Engineer: The target is bacterial dihydrofolate reductase: MSGVGTGKVVVNRAMSLDGFIAGPDHAMGWIAEHLTADVFPEVMAATGAMLVGRGTYEVAKRMSADDTGYDGGPQFVLTHEPPAEPDPTVTFLTCGIEEAVATARAAAGGKDLEVLGADVAAQCLRHGLVDEVLVYVLPVLLGDGVRFSPPGLGRVDLEPIGNTRSGAVTMLRFRVRKQARPAH

The starting design is a 94-residue minibinder: GRQRTREFAAELFDGPFEKLIAKNRDPDGPTEENIPRIRENLRRRLQDFADRYIDEYPEELAGLSAEDTARIIVNDYFKLMSRFFSYLYLSRVQ

Computed backbone of the complex, before any changes:
Amino acid sequence: MSGVGTGKVVVNRAMSLDGFIAGPDHAMGWIAEHLTADVFPEVMAATGAMLVGRGTYEVAKRMSADDTGYDGGPQFVLTHEPPAEPDPTVTFLTCGIEEAVATARAAAGGKDLEVLGADVAAQCLRHGLVDEVLVYVLPVLLGDGVRFSPPGLGRVDLEPIGNTRSGAVTMLRFRVRKQARPAH
Amino acid sequence: GRQRTREFAAELFDGPFEKLIAKNRDPDGPTEENIPRIRENLRRRLQDFADRYIDEYPEELAGLSAEDTARIIVNDYFKLMSRFFSYLYLSRVQ
Repeated sequence: MSGVGTGKVVVNRAMSLDGFIAGPDHAMGWIAEHLTADVFPEVMAATGAMLVGRGTYEVAKRMSADDTGYDGGPQFVLTHEPPAEPDPTVTFLTCGIEEAVATARAAAGGKDLEVLGADVAAQCLRHGLVDEVLVYVLPVLLGDGVRFSPPGLGRVDLEPIGNTRSGAVTMLRFRVRKQARPAH
Repeated sequence: GRQRTREFAAELFDGPFEKLIAKNRDPDGPTEENIPRIRENLRRRLQDFADRYIDEYPEELAGLSAEDTARIIVNDYFKLMSRFFSYLYLSRVQ
């Protein structure tokens, strides 16, 4: 085990019991009925960098500076077409997902890299780059919406490494088991 | 004391709550159907937050009236809630 500044690559999501991270209308209000920021302090403290996609970046730019959700370390934006105007609050990456994760992870100062945004997280999962998944399971059967698992991912085996309960929310933490690579 | 601080925090809740909801009325945000449940959840959680805040920051609160203590607690609580809503929204973007 390395002791030199290498944290985990993590995906954190609030999720309905039946596996949806957003409803068909993408409403987040049903999440706030049960979950508040008081469940995030340890995640925020453990996070040293963020990796996001272009869509997440563009949405965040439309929000006021007071409304950004994270200011605890560097933020990296993965995009093939960085904007012409510089943005000193982020670093744009035009490389592939494996190099992007390596770069952002190295900048996390020994803390975790959180991957935010549905597309980038899907790429990380498909490429086997995610070390841990934390889900906040809400007491809701939503019935339809956006699934946690991206289409076409296939089977990914998980090792349970923790579970806790905060009010009506069950928090589940899993280590992602690495797939054996085929021999050459 | 603690009980008076909790009572003042409850009285101070609605203004900042309405501002939080108004800021987050984006189509992906709170709706008229679930705002009452969000209000109740956040109101209840404020009481727990206030208790922990008083226990954790006794020196910062020393010498303050219960009302001034509650103003500080409610302000910090709603700063955290604003960041929470932003995080929720951003985590769901494609």

Where do they meet?

Analyst: Binder helix 3 lies along a largely hydrophobic surface including target I31, F40, V59 and M63. Helix 2 meets target E33 and D38, and helix 1 reaches target H26 and M28. All structures and binding changes here are computed predictions, not measurements.

Engineer: Binder R92, on helix 3, rests against target A22 and A27. What does R92N do?

Analyst: It comes out far ahead in the prediction and becomes the parent, the design that further swaps build on. N92 hydrogen-bonds to the backbone of target A14 and I21, a site that probably suits a short amide better than a long, charged arginine.

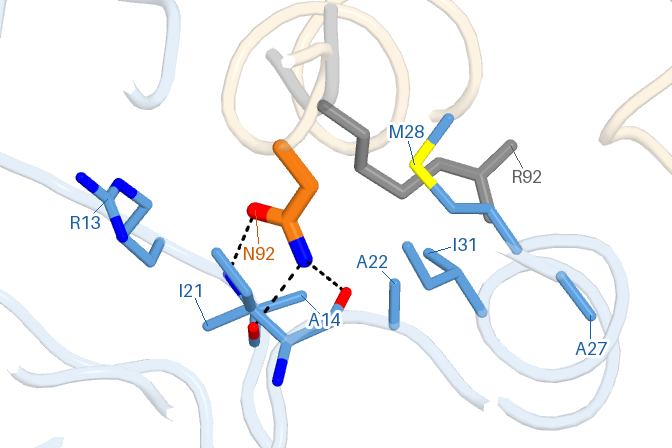
R92N near target A14 and I21, with the old side chain gray, the new orange and target residues blue. The close-ups each come from a single predicted structure, whose polar contacts are dashed; the description keeps to bonds found in a majority of the models.

Engineer: On helix 1, D26 forms a salt bridge with target R62, and D28 touches target H26. How about D26N/D28N?

Analyst: That candidate falls behind. N28 adds hydrogen bonds to the backbone of target D25 and H26, but N26 loses the salt bridge, which may outweigh them.

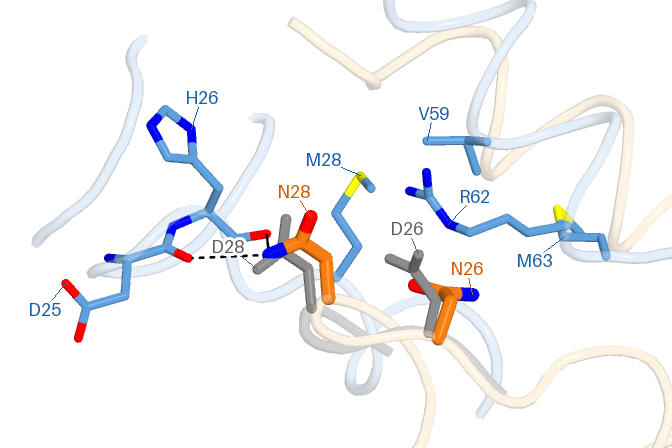
D26N/D28N near target D25, H26 and R62.

Engineer: L42F/S82F/Y89F? Binder L42 and S82 graze target L35 and D67 respectively, while Y89 lies against target M28, V59 and M63.

Analyst: It finishes about level, so the parent stays. F42 reaches target A32 and F82 target T68. F89 keeps tyrosine's partners, suggesting the ring matters more than the hydroxyl.

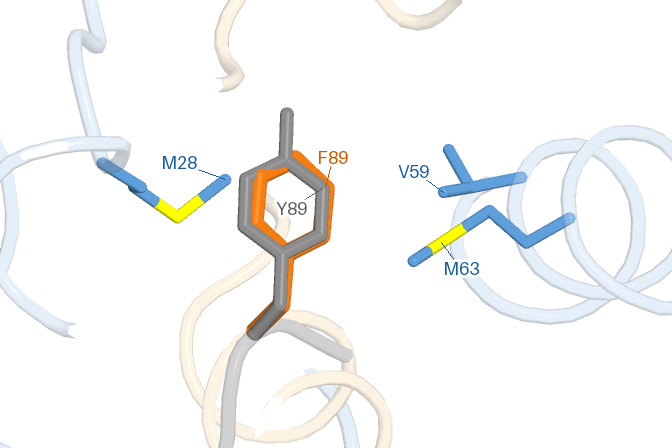
Y89F beside target M28, V59 and M63.

Engineer: What about D26G alone, replacing the partner of target R62?

Analyst: It trails the parent. Glycine makes no lasting contact, which supports a role for the salt bridge, though it may also loosen helix 1.

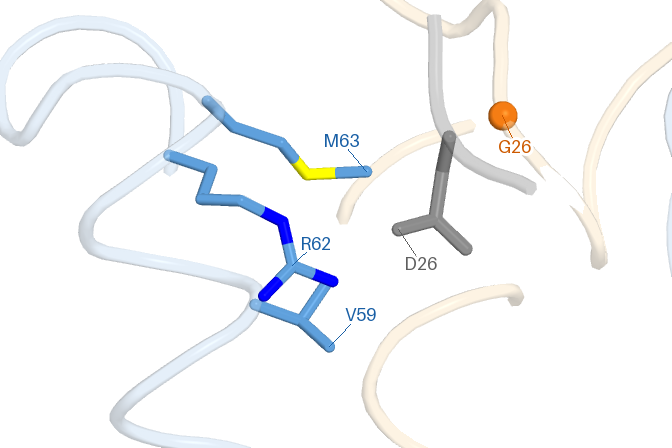
D26G near target R62 and M63.

Engineer: Binder L88 touches target A14, I31 and Y136, and Y89 covers target M28, V59 and M63. How does L88Y/Y89A fare?

Analyst: Far behind in the prediction. Y88 trades target I31 for L35, and A89 retains only target M63. Lost hydrophobic coverage is a likely cause, though neither swap is isolated.

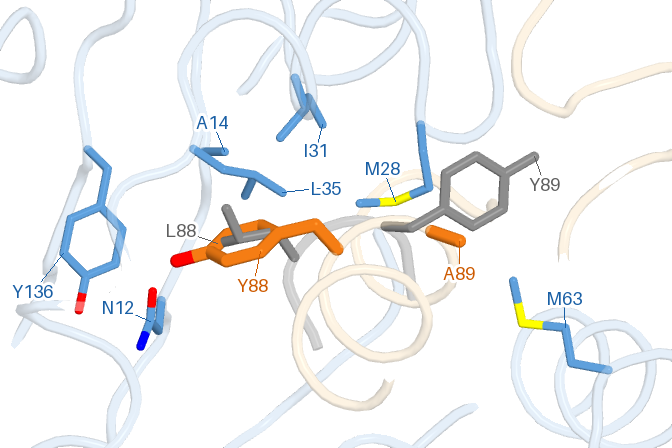
L88Y/Y89A among target I31, L35, M63 and Y136.

Engineer: And R83S/F84I? On helix 3, R83 pairs with target D71 and touches F40 and G69, while binder F84 meets target T36, V39, F40 and Y136.

Analyst: This one comes out ahead, and both swaps join R92N in the parent. S83 hydrogen-bonds to the backbone of target G69, and I84 sits against target A37, V39 and F40. Smaller side chains may fit well enough here to offset the lost salt bridge.

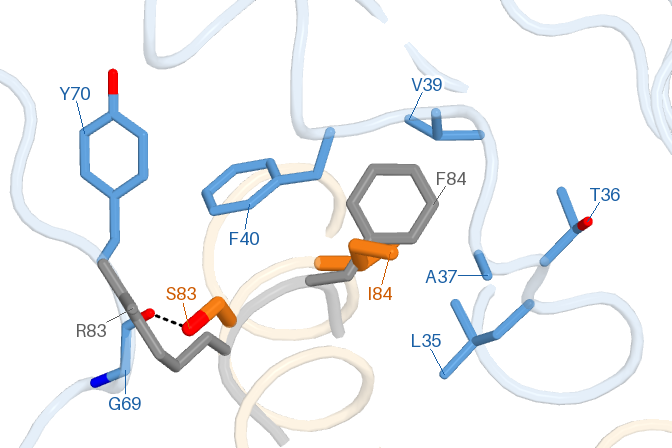
R83S/F84I near target A37, V39, F40 and G69.

Engineer: Binder D28 makes backbone hydrogen bonds with target M28 and G29, and F85 contacts target A32, L35 and M63. What happens with D28E/F85M?

Analyst: The prediction puts it behind. E28 keeps those bonds, but M85 loses target M63, so a flexible chain may fill this space less well than a ring.

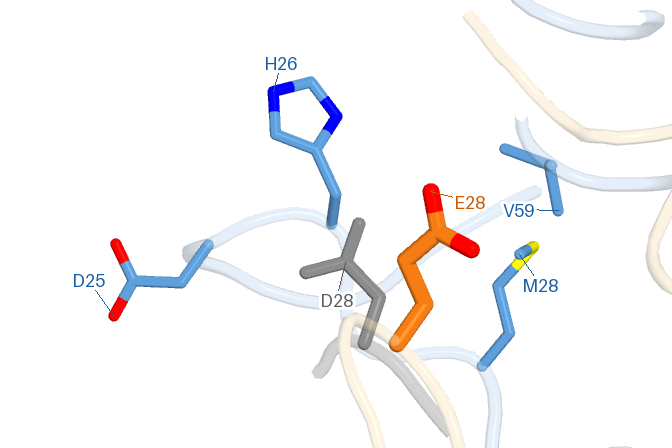
D28E near target H26 and M28.

Engineer: S91Y/N92L? Binder S91 bonds through its backbone to target G117, and N92 holds the backbone of target A14 and I21.

Analyst: It lands far behind. Y91 reaches target R13 and A14, while L92 touches only target A27. Leucine cannot make the amide's hydrogen bonds, a plausible cost, although tyrosine's bulk could contribute.

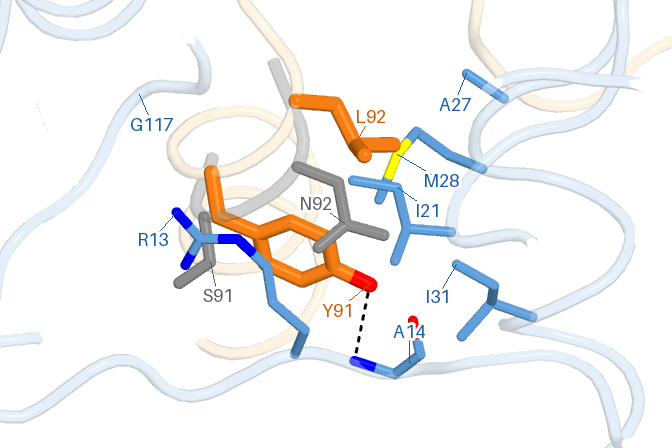
S91Y/N92L among target R13, A14, I21 and A27.

Engineer: On helix 2, N41 touches target E33 and H34 and bonds to the L35 backbone. What of N41M/Y89W, which also changes the ring over target V59?

Analyst: That candidate comes out behind. M41 touches target E33 and L35 without the hydrogen bond, and W89 keeps the same partners. Either the missing bond or the larger ring could be responsible.

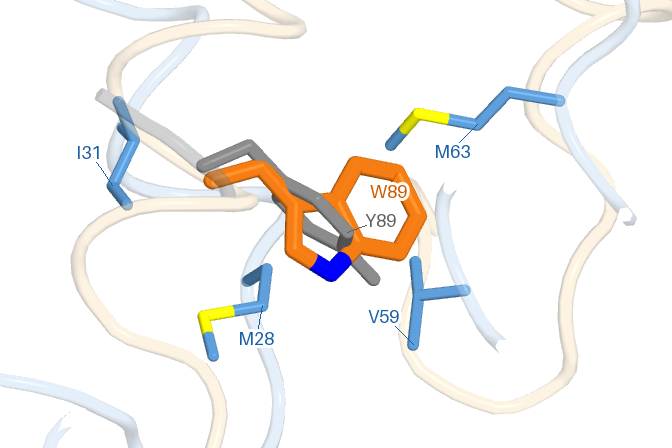
Y89W beside target M28, V59 and M63.

Engineer: Binder N34 hydrogen-bonds to target E33. How does D28L/N34D/Y89F do, with its other swaps beside target H26 and V59?

Analyst: It drops far behind. L28 and F89 preserve their contacts, but D34 puts a negative charge next to target E33. Repulsion is the likeliest explanation.

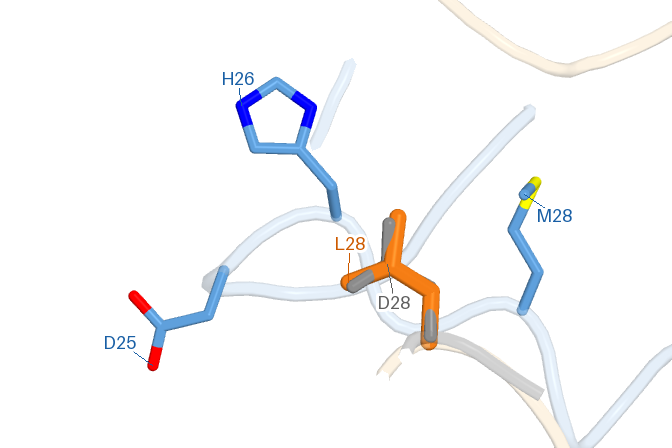
D28L near target D25, H26 and M28.

Engineer: G29S/L90K/V93F? Binder G29 only brushes target G29, while binder L90 and V93 both lean on target T56 and V59.

Analyst: Behind the parent. S29 has no stable contact, K90 loses target V59, and F93 adds target M28 and G55. Lysine's charge may be unwelcome on this largely nonpolar patch, but the effects cannot be separated.

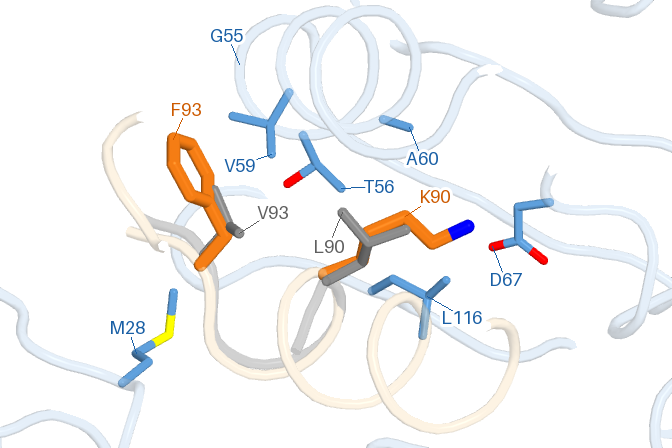
L90K/V93F near target M28, G55, T56 and V59.

Engineer: What does D28L do alone, where aspartate touches target H26?

Analyst: The prediction is essentially unchanged, and the parent stays. L28 adds packing against target M28 and keeps the backbone bonds, which need no particular side chain. That points further toward N34D as the problem in D28L/N34D/Y89F.

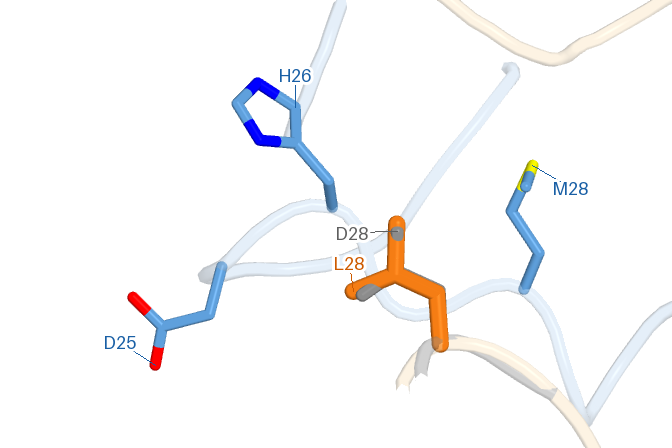
D28L alone beside target H26 and M28.

Engineer: Binder R37 forms a salt bridge with target E33, and S83 bonds to target G69. And R37F/S83F?

Analyst: It comes out behind. F37 still touches target E33, and F83 shifts to target M44 and T68. Both polar interactions disappear, and the rings apparently do not compensate.

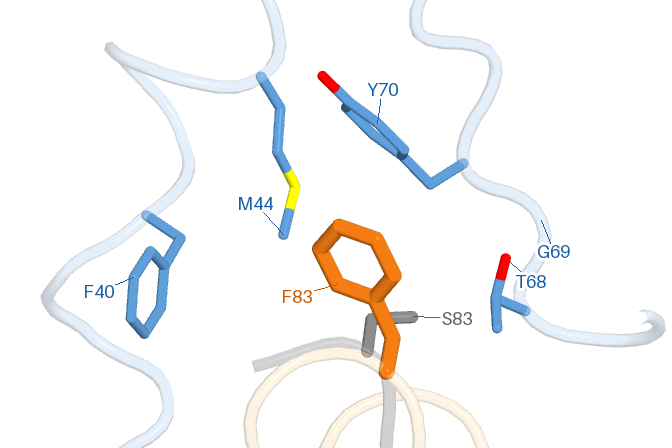
S83F among target M44, T68 and G69.

Engineer: N34D/L80Y/Y89F? The old residues contact target E33, A37 and the patch around V59, respectively.

Analyst: The prediction places it far behind. Y80 and F89 keep their partners, while D34 again faces target E33. Both N34D candidates also lose binder N41's packing against target H34 and its bond to L35, so repulsion may disturb helix 2.

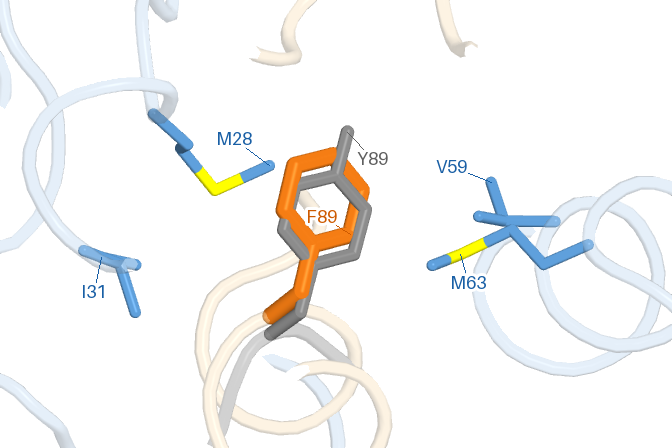
Y89F near target M28, I31, V59 and M63.

Engineer: How about I38M/S83A/L88N? Binder I38 meets target A32 and E33, S83 bonds to target G69, and L88 rests against target A14, I31 and Y136.

Analyst: That candidate finishes behind. M38 keeps only target A32, A83 trades its hydrogen bond for a backbone one to target T68, and N88 merely grazes target I31, L35 and Y136. A polar amide in that hydrophobic spot is a plausible cost, though the other swaps may contribute.

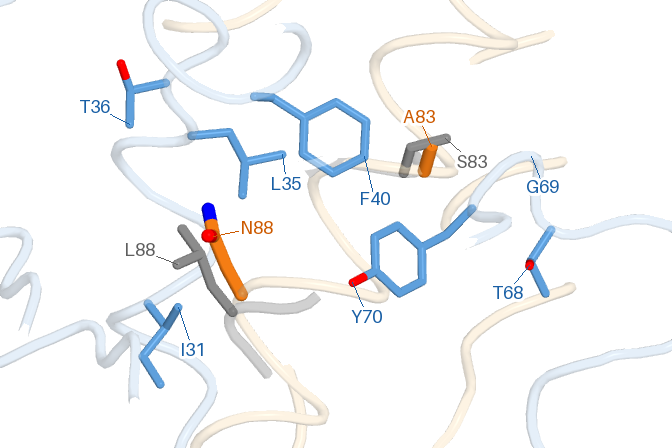
S83A/L88N near target I31, L35, F40, T68 and G69.

Engineer: What about D28L/P30I/S91I? Binder D28 touches target H26, loop residue P30 rests on target G29, and S91 has its backbone bond to target G117.

Analyst: It comes out ahead and becomes the parent. I91 nestles against target N12, R13, F40 and L116, with a backbone hydrogen bond to R13. L28 lies on target M28, and I30 scarcely reaches target G29. The packing around I91 plausibly outweighs the lost salt bridges from binder K23 and D26, though no candidate isolates it.

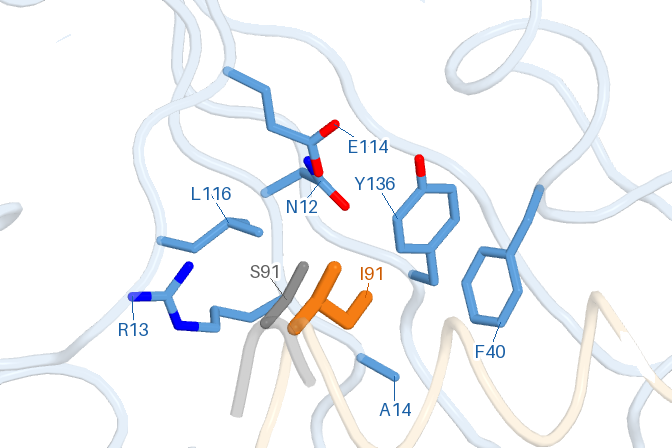
S91I among target N12, R13, F40 and L116.

Engineer: Which design is best overall?

Analyst: The one carrying D28L/P30I/R83S/F84I/S91I/R92N, which comes out far ahead of the start, with a confidently predicted interface. Its sequence is: GRQRTREFAAELFDGPFEKLIAKNRDPLGITEENIPRIRENLRRRLQDFADRYIDEYPEELAGLSAEDTARIIVNDYFKLMSSIFSYLYLINVQ

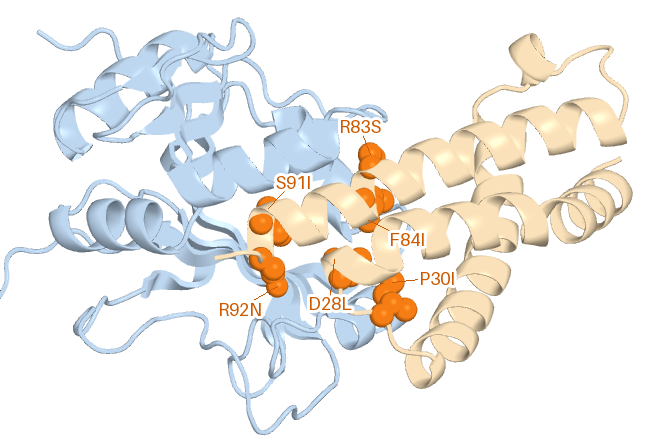
The final complex, with the target pale blue, the binder pale orange and side chains that differ from the start as orange spheres.

Engineer: So what does this target want from a binder?

Analyst: The predictions favor a largely hydrophobic face on helix 3: branched aliphatic side chains at binder positions 84, 88, 90 and 91 against target I31, F40 and L116, and single aromatic rings at 85 and 89. Among them, they favor a short amide at 92 for the backbone of target A14 and I21, and perhaps a small polar residue at 83. Binder Y87, never varied, bonds to target N12 and E114. On helix 2, they favor keeping N34, R37 and N41 as polar partners for target E33 and the nearby backbone.

They argue most clearly against an acid at binder position 34. With less certainty, since those swaps come in groups, they also disfavor polar side chains at 88 or 90, alanine at 89 and losing the amide at 92.